The surface that this binder covered, on a bacteriophage protein from an unclassified Burkholderia, was built mostly from helices, with a few strands alongside. Hydrophobic side chains lined much of it, interspersed with arginines, a histidine and a tyrosine. Across it lay a two-helix minibinder of 72 residues. Every structure and outcome here was computed, and none was measured at the bench.

The target's sequence: MWIDGIFSHYKFIDRIDSIRHRYGELSITHILEKIMSRIIWGSVNANGSINSGSKDFRVERTDTGKYVITFNTQFSVTPAVVATQNNFGDSGQSNMDGVSAPFVNAGYCQINTGDNSNKFQDRSFGFIAIGS

The starting binder: SESYPVLKRRMRRLLRQGFSAADRLDAVDARAAKGPTAEQRAEQQRILAEIRRLLVKYVITLRKMQRALAQQ

Each trial made one or two edits to the incumbent, the best binder up to that point, and was compared with it.

## Trial 1: positions 11 and 52

Met11Phe and Arg52Leu, made together, were predicted to impair binding. On the binder's first helix, Met11 had rested against the target's His9, while Arg52, on the second, had no steady partner. The variant could not be placed on the target with confidence. A rigid ring may have fitted poorly at 11, but the two effects could not be separated, and both edits were dropped.

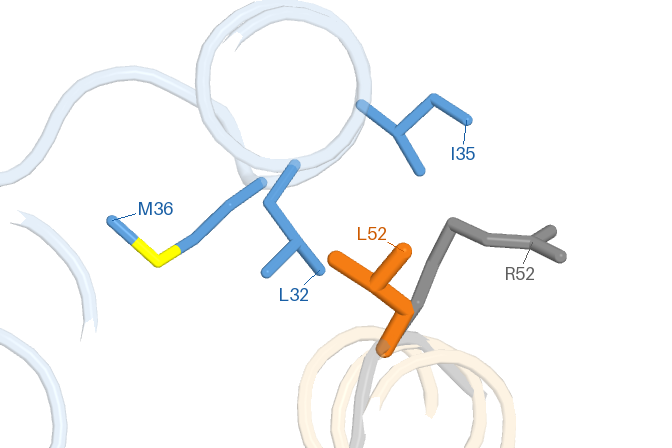
Arg52Leu overlaid on the earlier pose near the target's Leu32, Ile35 and Met36, with the old side chain gray, the new one orange and target residues blue. Dashes in these pictures mark polar contacts in a single prediction; only those that persist from model to model count as bonds in the text.

## Trial 2: position 8

Lys8Glu left the modelled interface about as it was. Both side chains leaned on the target's Trp2, so the sign of the charge seemed to matter little at this spot on the first helix. Lys8 stayed.

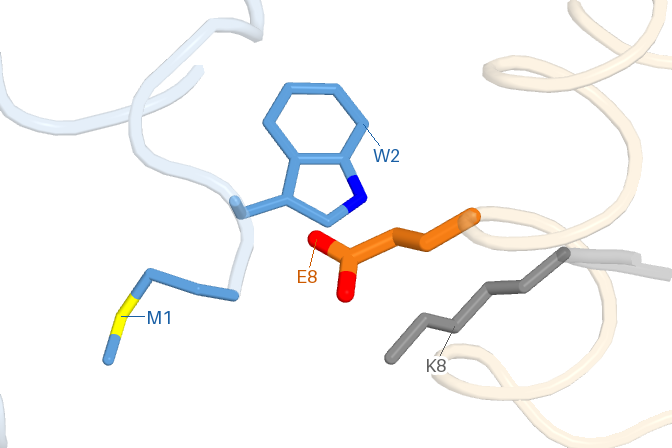
Lys8Glu beside the target's Met1 and Trp2.

## Trial 3: position 52

Arg52Ile was predicted to improve binding. Where arginine had found no lasting contact, isoleucine settled against the target's Ile28, Ile31 and Leu32, and the binder's nearby Leu55 reached the target's Ile35. A hydrophobic side chain presumably suited this greasy patch better than a charge did. Leucine, tried only alongside another edit, had never had a clean test. The variant became the incumbent.

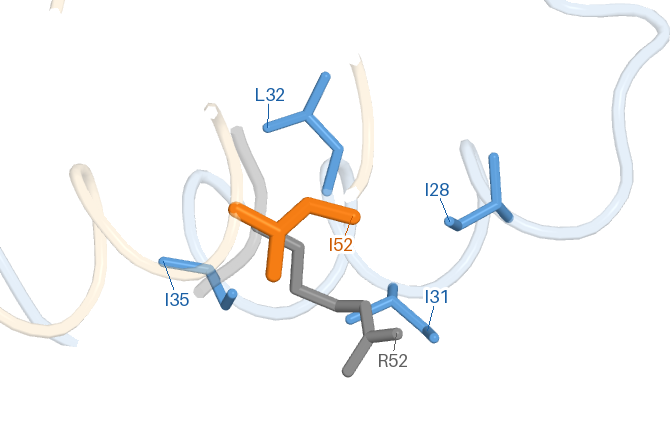
Arg52Ile with the target's Ile28, Ile31, Leu32 and Ile35.

## Trial 4: position 48

Leu48Ile made no appreciable difference to predicted binding. One turn back along the second helix, both isomers touched the target's Tyr23 and Ile28, apparently supplying similar hydrophobic bulk. The incumbent kept its leucine.

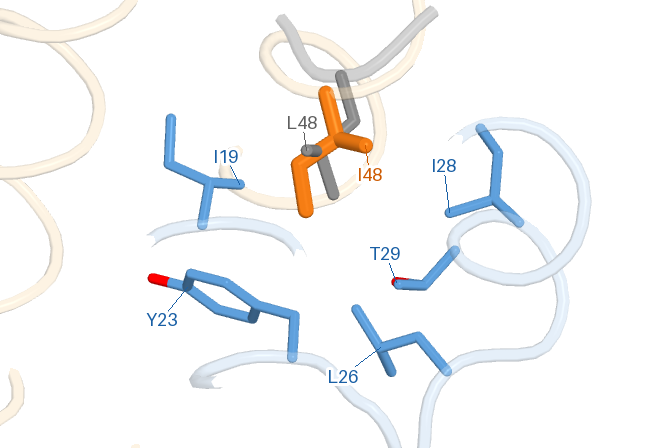
Leu48Ile among the target's Ile19, Tyr23, Leu26 and Ile28.

## Trial 5: position 58

With Tyr58Met, the modelled interface deteriorated sharply. Tyr58, on the second helix, had hydrogen-bonded to the target's His9 and packed against His9, Phe12 and Ile130. Methionine offered neither a ring nor a hydrogen-bond donor, which may explain why no reliable pose emerged. The edit was discarded.

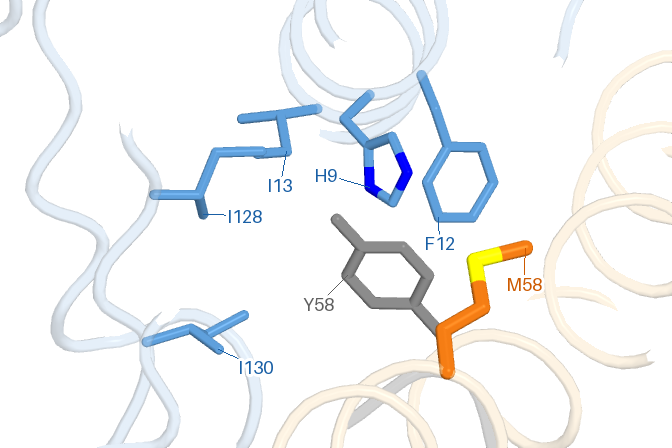
Tyr58Met overlaid on the earlier pose near the target's His9, Phe12 and Ile130.

## Trial 6: position 70

Ala70Trp left predicted binding essentially unchanged. Near the binder's C-terminus, alanine had no consistent partner, whereas tryptophan hydrogen-bonded to the backbone of the target's Ala101 and lay against Ala101, Pro102 and Val104. Meanwhile, the binder's Val59 lost touch with the target's Ile130. Extra contact at the rim had brought no net gain, and Ala70 remained.

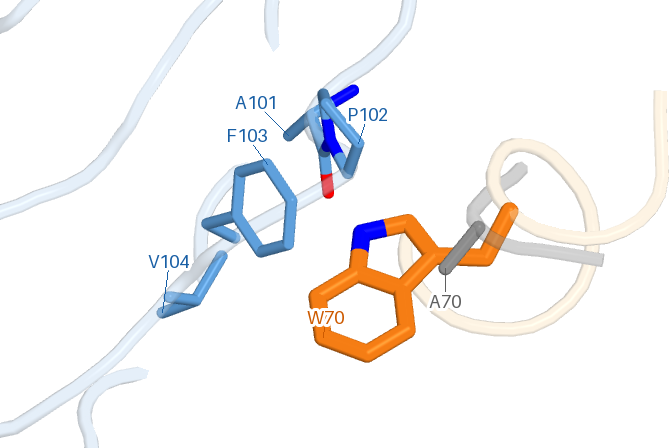
Ala70Trp next to the target's Ala101, Pro102 and Val104.

## Trial 7: positions 22 and 55

The pair Ala22Gln and Leu55His was predicted to impair binding severely. Ala22, on the first helix, had sat against the target's Arg15 and made a backbone hydrogen bond with it. Leu55 had nestled against the target's Phe12 and Ile35. The variant's placement was uncertain. Crowding at 22 or a polar ring among hydrophobic neighbours at 55 could each have been responsible, and neither edit was kept.

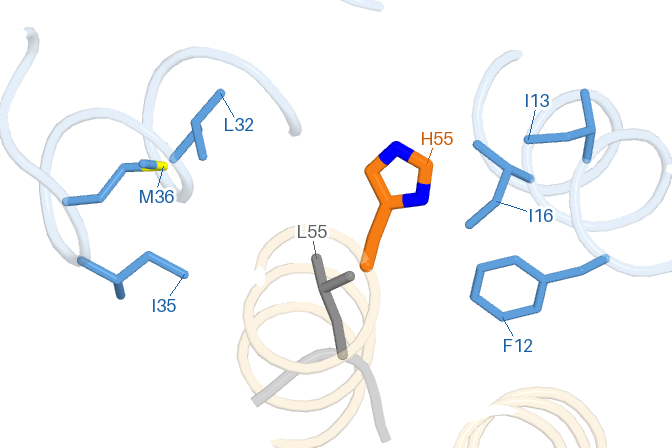
Leu55His with the target's Phe12, Ile16, Leu32 and Ile35.

## Trial 8: position 48

The modelled interface deteriorated badly with Leu48Ala. Leucine had spanned the target's Tyr23 and Ile28, and without it the binder found no dependable pose. Since isoleucine had been tolerated, the likely requirement was enough hydrophobic volume, which a methyl group could not supply. Leu48 stayed.

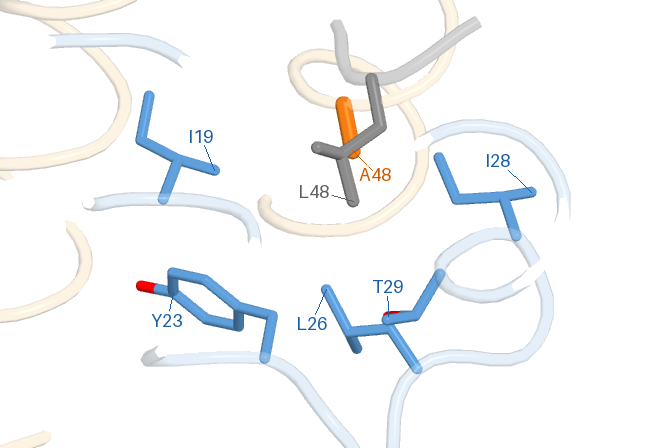
Leu48Ala facing the target's Ile19, Tyr23 and Ile28.

## Trial 9: position 25

Leu25Val neither improved nor impaired predicted binding noticeably. The smaller side chain, on the first helix, still met the target's Ile19 and Tyr23, and the binder's Ile51 picked up the target's Ile16. The site seemed to tolerate some trimming, but the incumbent stood.

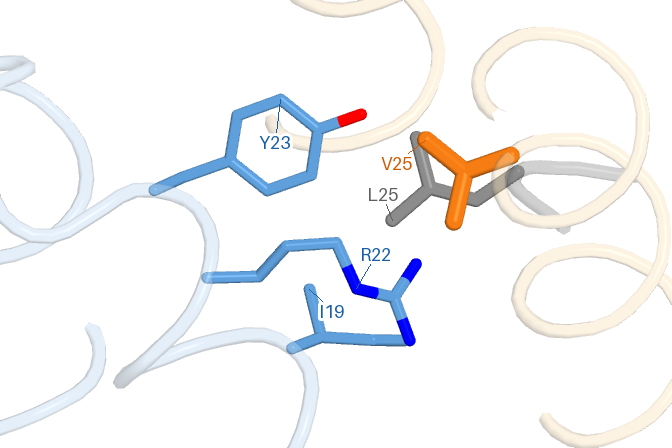
Leu25Val near the target's Ile19, Arg22 and Tyr23.

## Trial 10: position 19

With Phe19Asn, the modelled interface improved. The phenylalanine, on the first helix, had lain against the target's Lys11 and Phe12. Asparagine instead hydrogen-bonded to the target's Arg15 through both side chain and backbone, while the binder's Ala22 gave up its own backbone bond to that arginine. A small polar group probably matched this charged edge better than a ring did. Asn19 was carried forward.

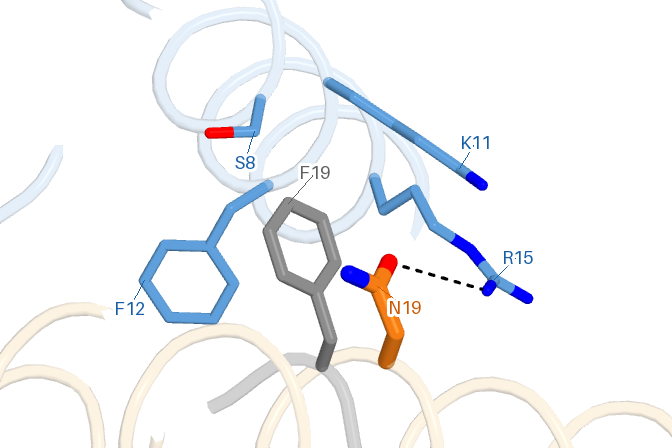
Phe19Asn with the target's Lys11, Phe12 and Arg15.

## Trial 11: positions 18 and 48

Gly18Ala combined with Leu48Arg was predicted to impair binding greatly. Gly18, on the first helix, had only grazed the target's Phe12, while Leu48 had packed against the target's Tyr23 and Ile28. No trustworthy pose was found. A charge in that hydrophobic site was a plausible cause, although the added methyl at 18 could not be ruled out. Both edits were set aside.

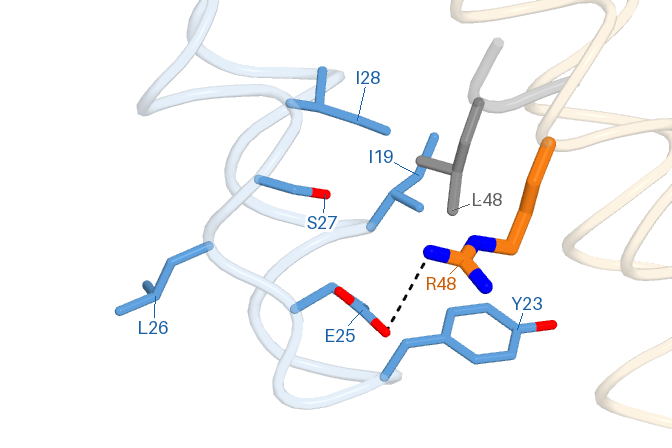
Leu48Arg among the target's Tyr23, Glu25, Leu26 and Ile28.

## Trial 12: position 25

Leu25Ile was predicted to improve binding. Its partners on the target were still Ile19 and Tyr23, but the binder's Ile51 now also touched Ile19, and the binder's Arg12 met the target's Asp4. Isoleucine may have filled the site more snugly than leucine or the shorter valine, though its own contacts did not explain the gain. This became the incumbent.

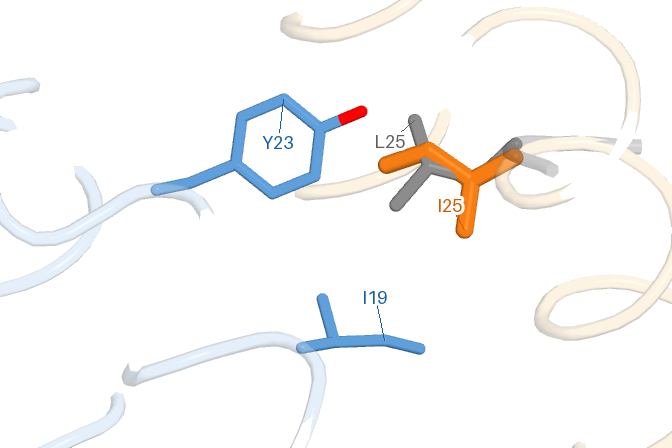
Leu25Ile against the target's Ile19 and Tyr23.

## Trial 13: position 22

The modelled interface deteriorated with Ala22Val. Valine kept alanine's contact with the target's Arg15 and added Ile19, and the binder's Arg63 gained the target's Ile130 and Gly131. However, the binder's Asn19 lost its backbone bond to Arg15, and its Arg12 lost a salt bridge to the target's Asp4. The extra bulk may have nudged the first helix out of place. Ala22 was retained.

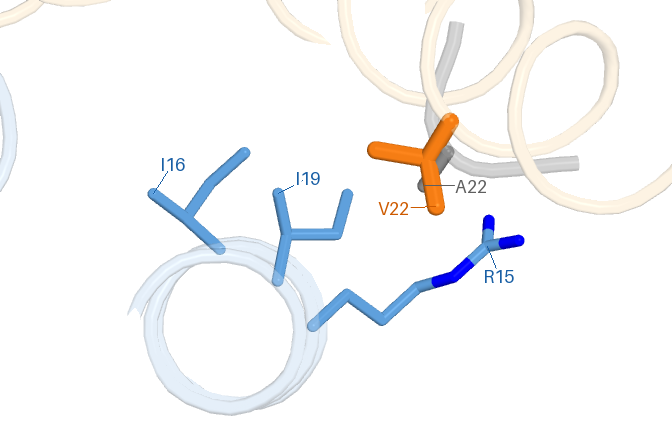
Ala22Val beside the target's Arg15, Ile16 and Ile19.

## Trial 14: position 66

Gln66Met was predicted to impair binding substantially. Late in the second helix, methionine touched the same target strand residues as glutamine, Ala80 and Val82. Elsewhere, the binder's Leu62 slipped off Val82, and the salt bridge from its Arg12 to the target's Asp4 disappeared. The local contacts did not account for so large a loss. Gln66 stayed.

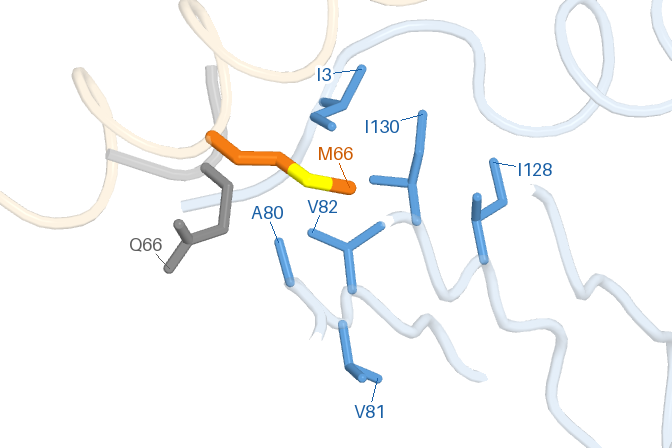
Gln66Met over the target's Ala80, Val81 and Val82.

## Trial 15: position 44

With Gln44Phe, the modelled interface deteriorated markedly. Glutamine, early in the second helix, had both packed against the target's Tyr23 and hydrogen-bonded to it. Phenylalanine touched Tyr23 and the target's Leu26 but could not make that bond. The binder's Arg41, Leu48 and Ile51 also lost contact with the target's Leu26, Tyr23 and Ile19, respectively, suggesting that the ring had disturbed its neighbours. The edit was rejected.

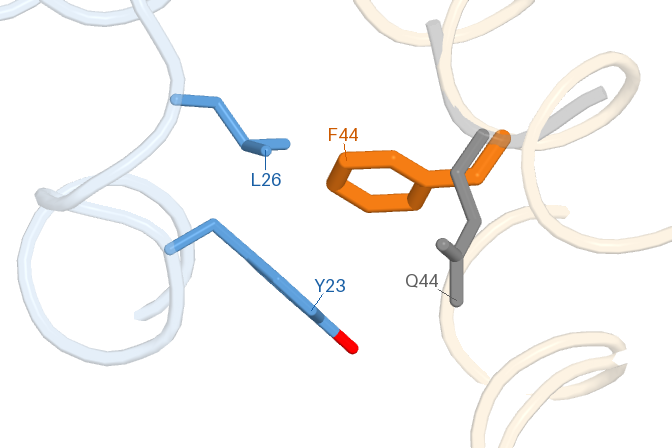
Gln44Phe with the target's Tyr23 and Leu26.

## Trial 16: positions 26 and 58

Together, Asp26Ser and Tyr58Trp were predicted to improve binding. On the first helix, serine gave up aspartate's salt bridges to the target's Arg15 and Arg22 and scarcely reached either. Tryptophan preserved tyrosine's hydrogen bond to the target's His9 and its packing on Phe12, and extended to Ile13, Ile39, Ile128 and Ile130. That broader hydrophobic fit was an appealing explanation, but neither edit was tested alone. Both were kept.

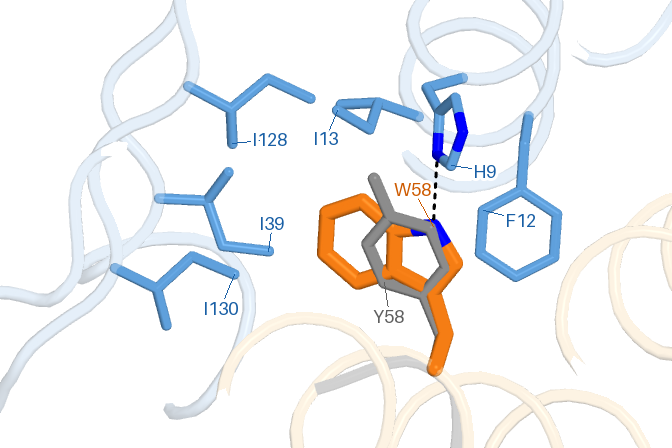
Tyr58Trp among the target's His9, Phe12, Ile13, Ile39, Ile128 and Ile130.

## What the target wanted

The best design overall carried Phe19Asn, Leu25Ile, Asp26Ser, Arg52Ile and Tyr58Trp. It was predicted to bind far better than the starting binder, with a confidently modelled interface.

The final binder: SESYPVLKRRMRRLLRQGNSAADRISAVDARAAKGPTAEQRAEQQRILAEIIRLLVKWVITLRKMQRALAQQ

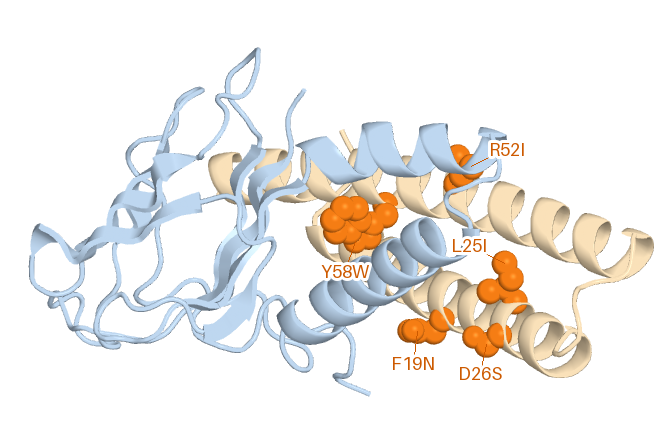
The whole final complex, with the target pale blue, the binder pale orange and side chains that differ from the start as orange spheres.

The predictions favored a hydrophobic stripe along the binder's second helix: leucine or isoleucine at 48, isoleucine at 52 and leucine at 55, facing the target's Tyr23, Ile28, Leu32 and Ile35. At 58, they favored an aromatic side chain able to hydrogen-bond to the target's His9 while covering Phe12 and the nearby isoleucines. Glutamines at 44 and 66 flanked this stripe.

On the binder's first helix, the predictions favored isoleucine at 25 against the target's Ile19 and Tyr23, with asparagine at 19 and a small alanine at 22 beside the target's Arg15. The binder's Asp23 and Asp29, never edited, formed salt bridges with the target's Arg15 and Arg22, respectively.

The changes to avoid, by these predictions, were shrinking 48 to alanine, enlarging 22, removing the ring at 58, and replacing the glutamines with phenylalanine at 44 or methionine at 66. Arginine at 48 and histidine at 55 were suspect too, though each was seen only in a pair. Added hydrophobic bulk was favored only in particular sites, and more contact did not by itself mean better predicted binding.